The target is a ribbon-helix-helix domain-containing protein from Ferrovibrio sp., possibly just one domain of it: MITRNIRLSHGRTSVRLAPLEWQALALICRREGLDRHDFAARVLADPHRHERTLTSRLRSAILAYYMAASGIEGPN

The starting antibody Fv, numbered sequentially along each chain (H: heavy, L: light; target residues take no prefix), is: VH: EVKLVESGGGLVQPGGSLSLSCAASGFKFGAYAMTWVRQPPGKALEWLALIYNSFKGSTTEYSASVKGRFTISRDNSQSILYLQMNALRAEDSATYYCTRDKYFQYTLEYWGQGTTLTVSS VL: DIQMTQSPASLSVSVGETVTITCRATKNVDKFLAWYQQKQGRSPQLLVYAASKLADGVPSRFSGSGSGTQFSLRINSLQSEDFGNYYCQHVGKAPFTFGGGTKLEIK

All structures and effects described here are computed predictions, judged at the binding interface, and none is a measurement.

What happens when H:F55S puts a serine in CDR-H2? Predicted affinity is about the same, and the starting design remains the current lead. H:Phe55 lies against Ala64, Gly74 and Pro75, whereas serine only grazes Glu73, so those ring contacts seem dispensable here.

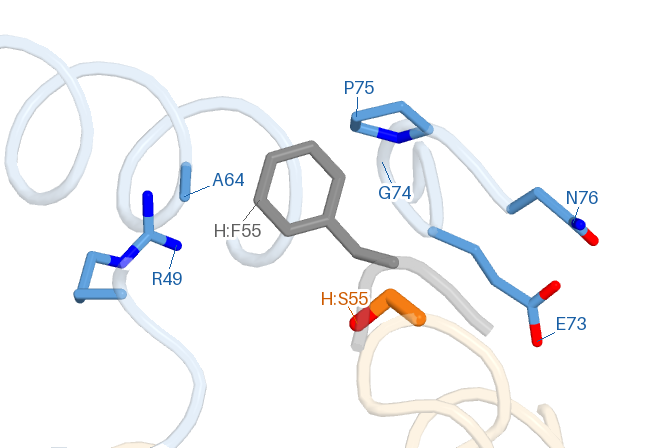
H:F55S near Ala64, Glu73, Gly74 and Pro75, with the old side chain gray, the new one orange and target residues blue. Throughout, dashed lines are the polar contacts of just the one model drawn; the text follows the consensus of the predictions, so the two can differ.

How does a design combining H:Y52Q, H:T59Y and H:Q105K fare? It is less likely to bind, by the model. H:Gln52 loses the tyrosine's contact with His48, and H:Tyr59 hydrogen-bonds to Asp46 instead of His48. In CDR-H3, H:Lys105 gives up both hydrogen bonds to Glu32, and the H:Lys102 salt bridge to that residue also disappears. Any of these losses could contribute.

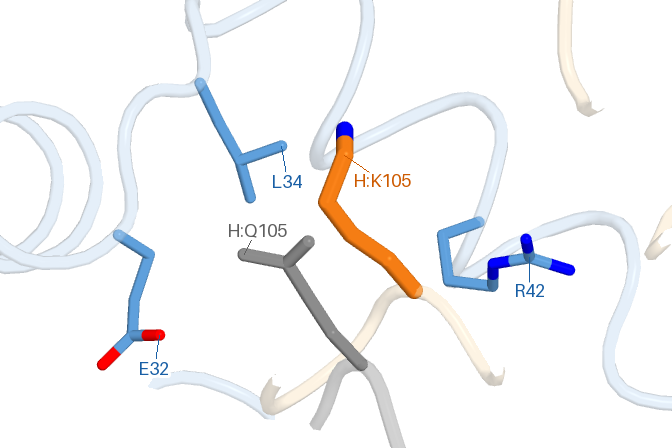
H:Q105K with Glu32, Leu34 and Arg42.

Do H:K56R, H:Y106F and L:F32Y change the picture? They are expected to reduce affinity sharply, leaving no reliable binding arrangement. In the current lead, H:Lys56 pairs with Asp46, H:Tyr106 brushes Arg42, and L:Phe32 rests on Leu34 and Arg42. Each substitution is chemically conservative, and the contacts do not reveal which is responsible.

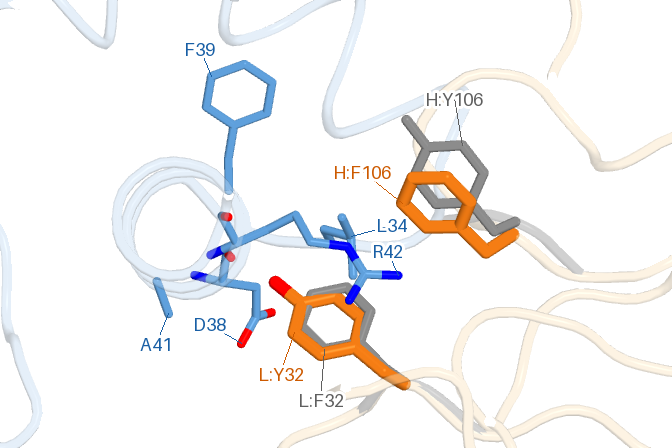
L:F32Y and H:Y106F laid onto the earlier pose, near Leu34, Asp38 and Arg42.

What about H:F104R with L:D30I and L:Y49E? This design is far less likely to bind, by the model, which cannot place it with confidence. H:Phe104 normally sits among Leu34, Phe39, Arg42, Val43 and Tyr65, a largely nonpolar pocket that probably suits a charge poorly. L:Glu49 also replaces a tyrosine touching Glu32, risking repulsion, while L:Asp30 has little contact to lose.

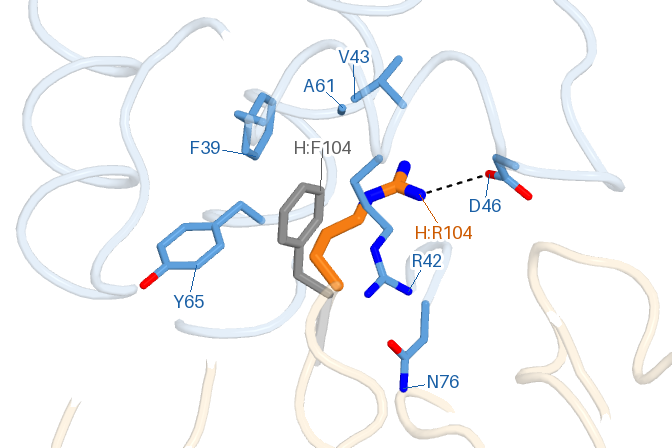
H:F104R with Phe39, Arg42, Val43 and Tyr65.

Does H:S54N matter? Expected affinity hardly moves. Serine and asparagine both merely skim the loop from Glu73 to Pro75, so this CDR-H2 position appears to accept either small polar residue.

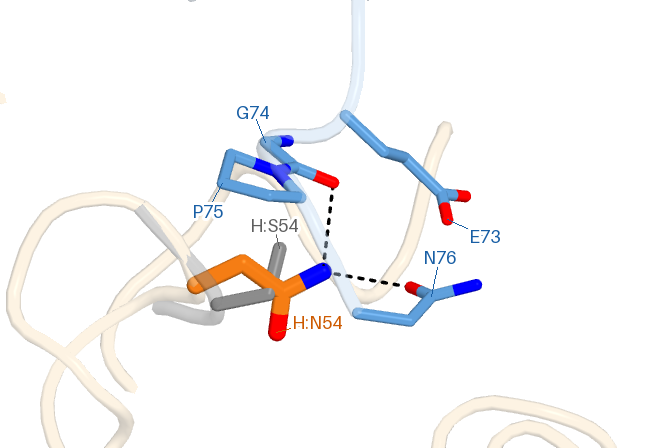
H:S54N beside Glu73, Gly74, Pro75 and Asn76.

What does the charge reversal L:K53D do? It is expected to reduce affinity greatly, and no dependable pose emerges. The CDR-L2 lysine lies against Gly33. An aspartate might be repelled by neighboring Glu32, although that one contact does not explain so large an effect.

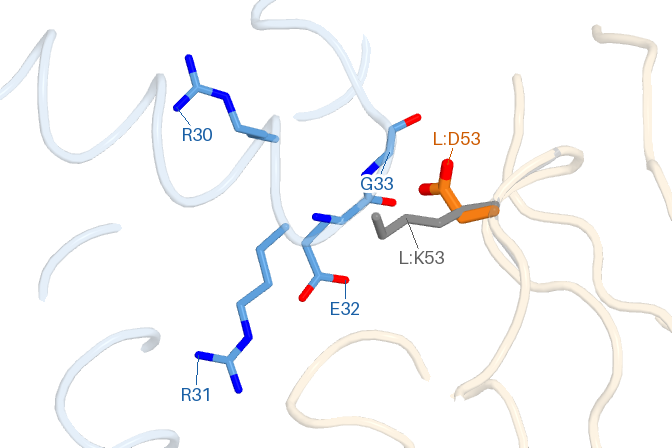
L:K53D laid onto the earlier pose, beside Arg30, Arg31, Glu32 and Gly33.

How does L:G92F affect CDR-L3? The design is more likely to bind, by the model, and becomes the current lead. Glycine offers only a backbone hydrogen bond to Arg42. Phenylalanine keeps that bond and covers Ala41 and Ala45, whose small side chains leave room on the helix for a ring. This added nonpolar contact seems to outweigh several lost contacts between CDR-H2 and His48.

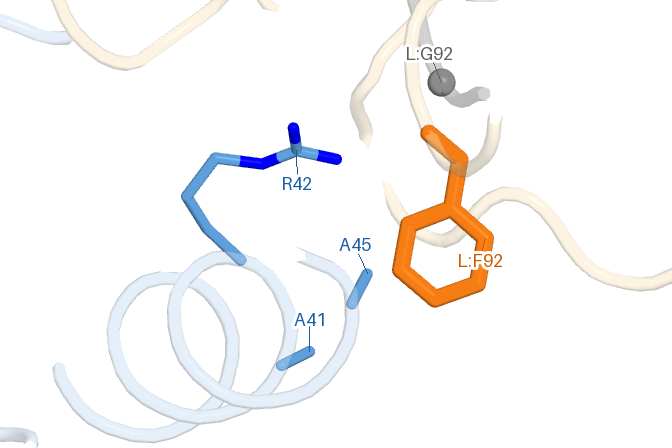
L:G92F with Ala41, Arg42 and Ala45.

What follows from H:Q105K as a single substitution? Predicted affinity falls steeply, with no trustworthy pose. The glutamine touches Leu34 and hydrogen-bonds to both the side chain and backbone of Glu32. Lysine's complementary charge apparently cannot replace that geometry, consistent with the bonds lost in the earlier design containing it.

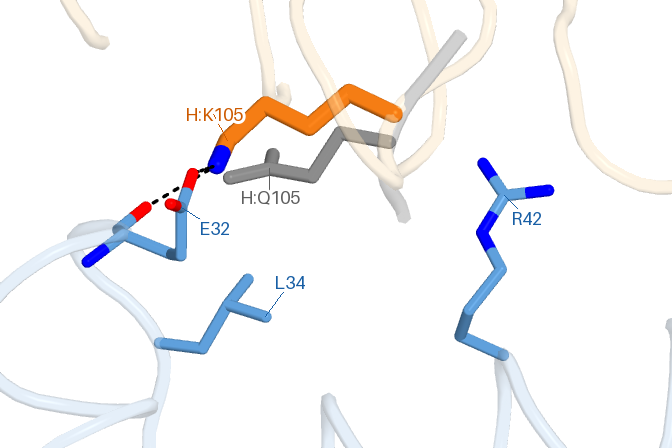
H:Q105K near Glu32, Leu34 and Arg42.

Suppose H:F55L, H:K102M and H:Q105F are made together: what then? The combination is expected to reduce affinity. H:Leu55 keeps only Ala64 from the ring's broad footprint, H:Met102 loses the Glu32 salt bridge, and H:Phe105 touches Glu32 without hydrogen-bonding to it. Since serine was tolerated at H:55, stripping Glu32 of polar partners is the likelier cause.

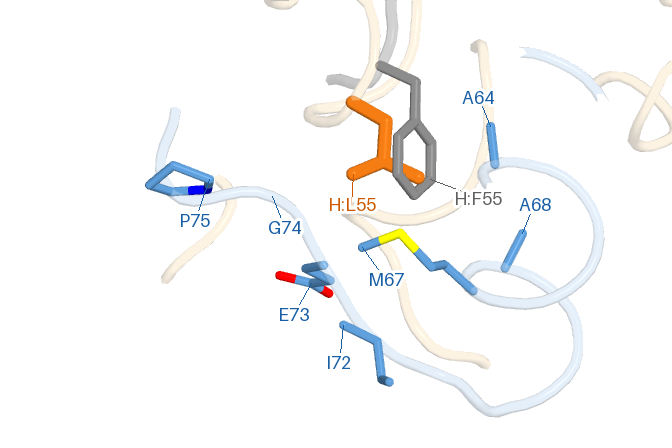
H:F55L with Ala64, Met67, Ala68, Glu73 and Gly74.

Where do H:K28R, H:F55K and H:Y103G take the design? By the model, it is less likely to bind. The pose shifts, with H:Arg28 bonding to the Gly71 backbone, H:Lys55 forming a salt bridge with Glu73, and the H:Gly103 backbone reaching Asn76. These polar links may not repay the loss of two rings, including H:Tyr103 against Ala64, Tyr65 and Ala68.

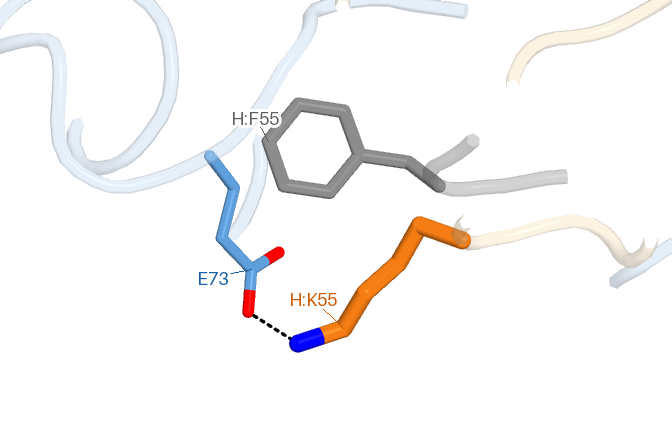
H:F55K beside Glu73, with the old binder laid onto the new pose.

What is the effect of H:S54T, H:Y103R and H:F104Y? A large reduction in affinity is expected. The new residues hydrogen-bond to the backbones of Gly74, Tyr65 and Ala61, respectively. However, H:Arg103 leaves Ala64 and Ala68, H:Tyr104 leaves Leu34 and Val43, and the Glu32 salt bridge breaks. Extra hydrogen bonds seem poor compensation, though no substitution can be singled out.

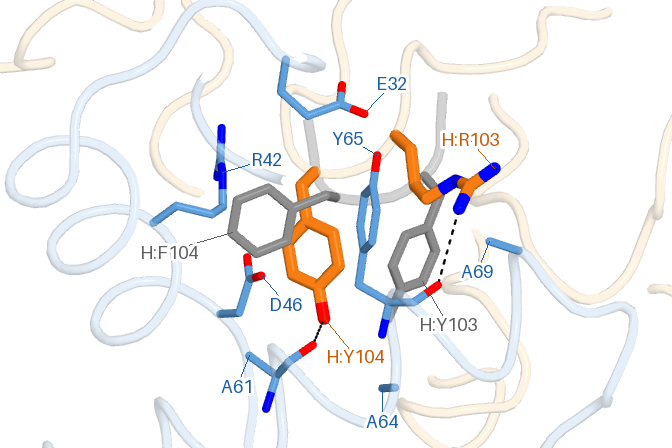
H:F104Y and H:Y103R with Arg42, Ala61, Ala64 and Tyr65.

How do H:G30K, H:F55Q and L:F32W perform together? The model makes this design much less likely to bind. H:Lys30 finds no stable partner, and H:Gln55 keeps Ala64 and gains a backbone bond to Asn76 but loses the ring's other contacts. L:Trp32 touches Leu34, Asp38 and Arg42, just as phenylalanine does. These changes leave the size of the drop unexplained.

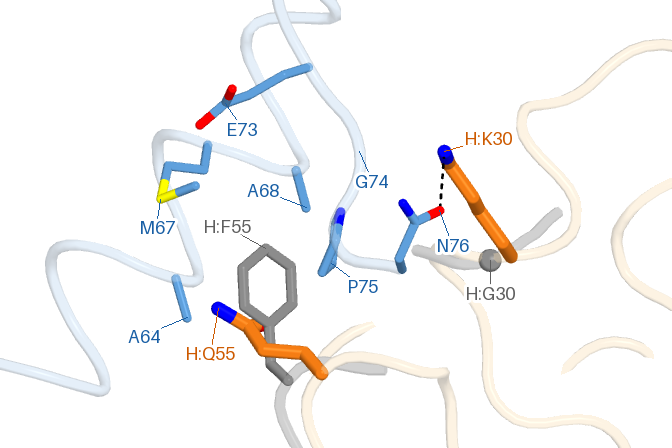
H:F55Q and H:G30K with Ala64, Met67, Glu73 and Asn76.

What comes of removing a methyl group with H:A31G? Predicted affinity is essentially unchanged, so the current lead stays. The CDR-H1 alanine rests on Ala68, which glycine only brushes, suggesting that this small contact contributes little.

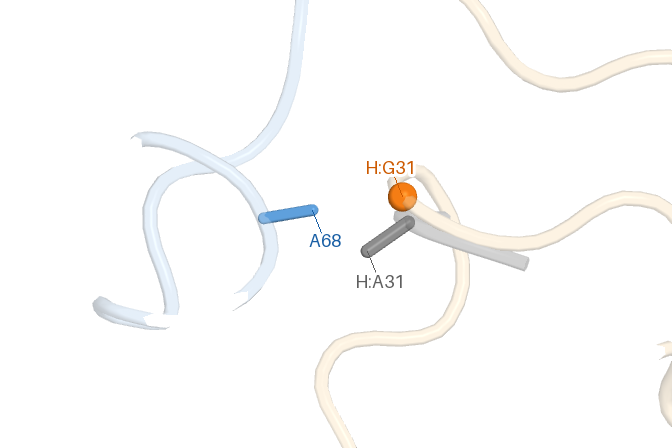
H:A31G next to Ala68.

How does the pocket respond to H:F104V? The design is about as likely to bind, by the model, and is not carried forward. Valine gives up Leu34 and Val43 but keeps Phe39, Arg42 and Tyr65 and adds Glu32. An aromatic ring is apparently not essential here.

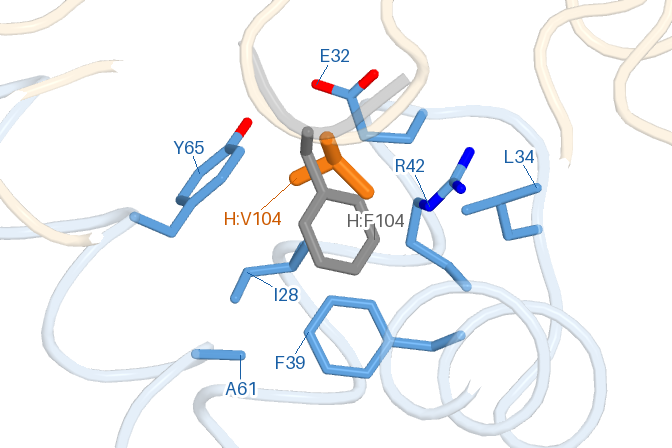
H:F104V with Glu32, Leu34, Phe39, Arg42 and Tyr65.

What results from H:K28T, L:V91D and L:F92D? They are expected to reduce affinity drastically, and the model finds no convincing pose. H:Lys28 normally touches Gly71, while both light-chain positions hold Arg42 through their backbones. The aspartates remove nonpolar side chains, including the ring over Ala41 and Ala45, and may be costly to bury even near an arginine.

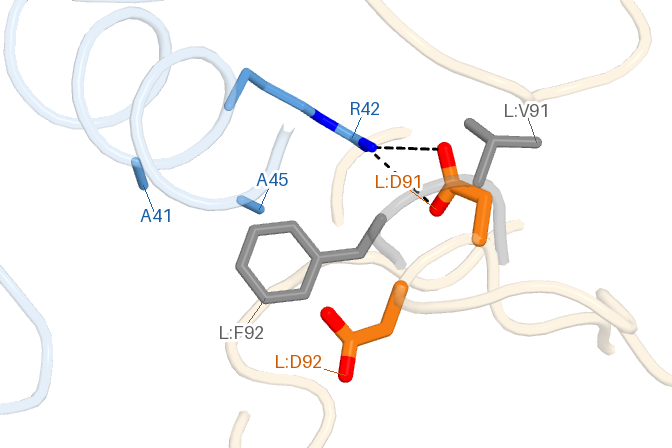
L:F92D and L:V91D with Ala41, Arg42 and Ala45.

And what does H:F104Y do by itself? The design becomes less likely to bind, by the model. Tyrosine keeps most of phenylalanine's neighbors and adds hydrogen bonds involving the Phe39 backbone and Arg42, but loses Val43. Valine loses Val43 without penalty, so the cost more plausibly comes from fitting a hydroxyl into this pocket.

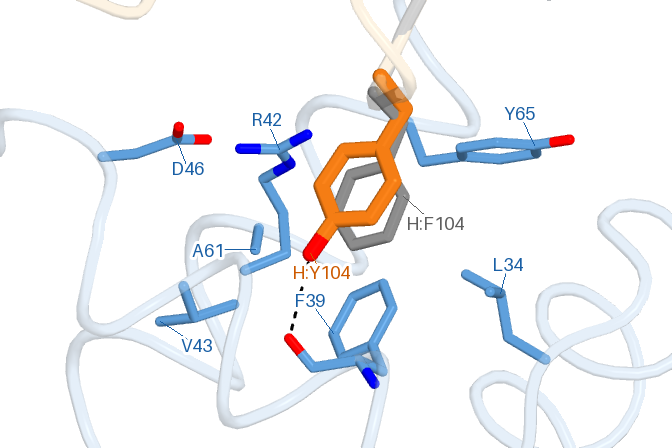
H:F104Y with Leu34, Phe39, Arg42, Val43 and Tyr65.

What happens with H:F55Y, H:K56D and L:D30Y? They are expected to enhance affinity, and this design becomes the current lead. H:Tyr55 retains most of the ring contacts and hydrogen-bonds to the Met67 and Glu73 backbones. H:Asp56 exchanges the Asp46 salt bridge for one with Arg49 and bonds to His48 through its backbone. In CDR-L1, L:Tyr30 removes a negative charge near Asp38, touches Ala41 and hydrogen-bonds to Ser9. All three are plausible contributors, but none is tested alone.

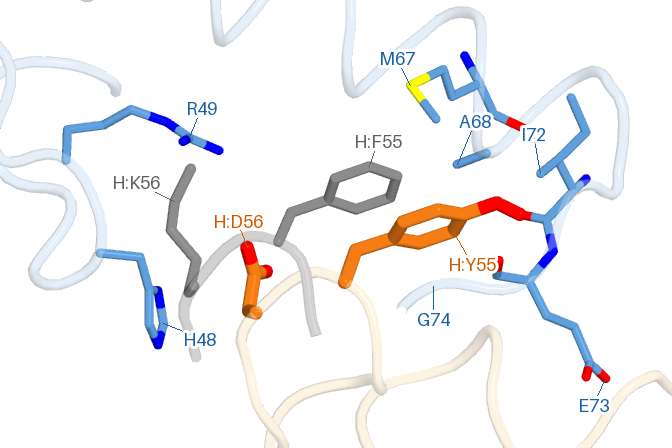
H:F55Y and H:K56D with His48, Arg49, Met67 and Glu73.

How does H:F104I fare on this background? It is expected to reduce affinity. Isoleucine keeps Phe39, Tyr65 and its backbone bond to Arg42, and gains Glu32, but no longer lies against Leu34 or Arg42. Elsewhere, H:Thr59 loses its hydrogen bond to His48. Valine's retained packing on Arg42 may account for the difference, although it was tested on an earlier lead.

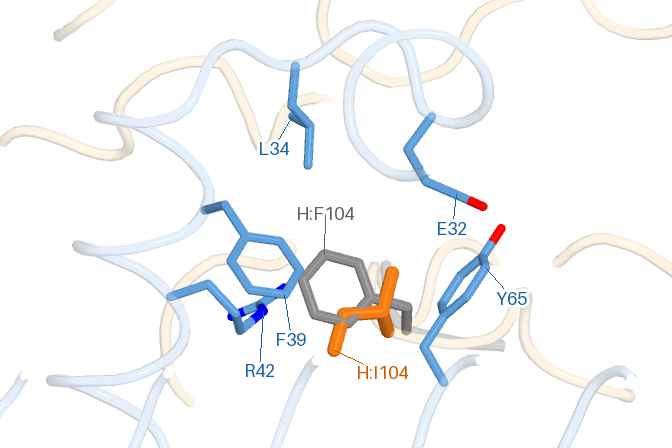
H:F104I with Glu32, Leu34, Phe39, Arg42 and Tyr65.

The best design overall carries L:G92F, H:F55Y, H:K56D and L:D30Y. Its interface is confidently predicted, and the model makes it far more likely to bind than the starting design: VH: EVKLVESGGGLVQPGGSLSLSCAASGFKFGAYAMTWVRQPPGKALEWLALIYNSYDGSTTEYSASVKGRFTISRDNSQSILYLQMNALRAEDSATYYCTRDKYFQYTLEYWGQGTTLTVSS VL: DIQMTQSPASLSVSVGETVTITCRATKNVYKFLAWYQQKQGRSPQLLVYAASKLADGVPSRFSGSGSGTQFSLRINSLQSEDFGNYYCQHVFKAPFTFGGGTKLEIK

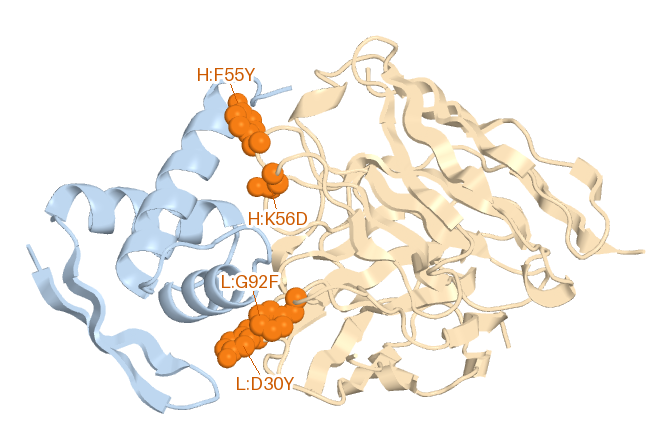
The whole final complex, with the target pale blue, the binder pale orange and side chains that differ from the start as orange spheres.

The predictions favor a nonpolar residue at H:104 in the pocket formed by Leu34, Phe39, Arg42 and Tyr65, with phenylalanine the safest choice and valine tolerated on an earlier lead. Beside it, they favor H:Gln105 and H:Lys102 as polar partners for Glu32, and the H:Tyr103 ring against Tyr65 and Ala68. Arg42 is held by backbone hydrogen bonds and by L:Phe32, while a ring at L:92 covers Ala41 and Ala45. Around this core, tyrosines at H:55 and L:30 and an aspartate at H:56 facing Arg49 are favored as a set.

The model disfavors tyrosine or isoleucine at H:104, lysine at H:105 and aspartate at L:53. With less certainty, because the substitutions come in groups, it also disfavors charges at H:104, L:91 and L:92, and trading aromatic packing for scattered polar contacts.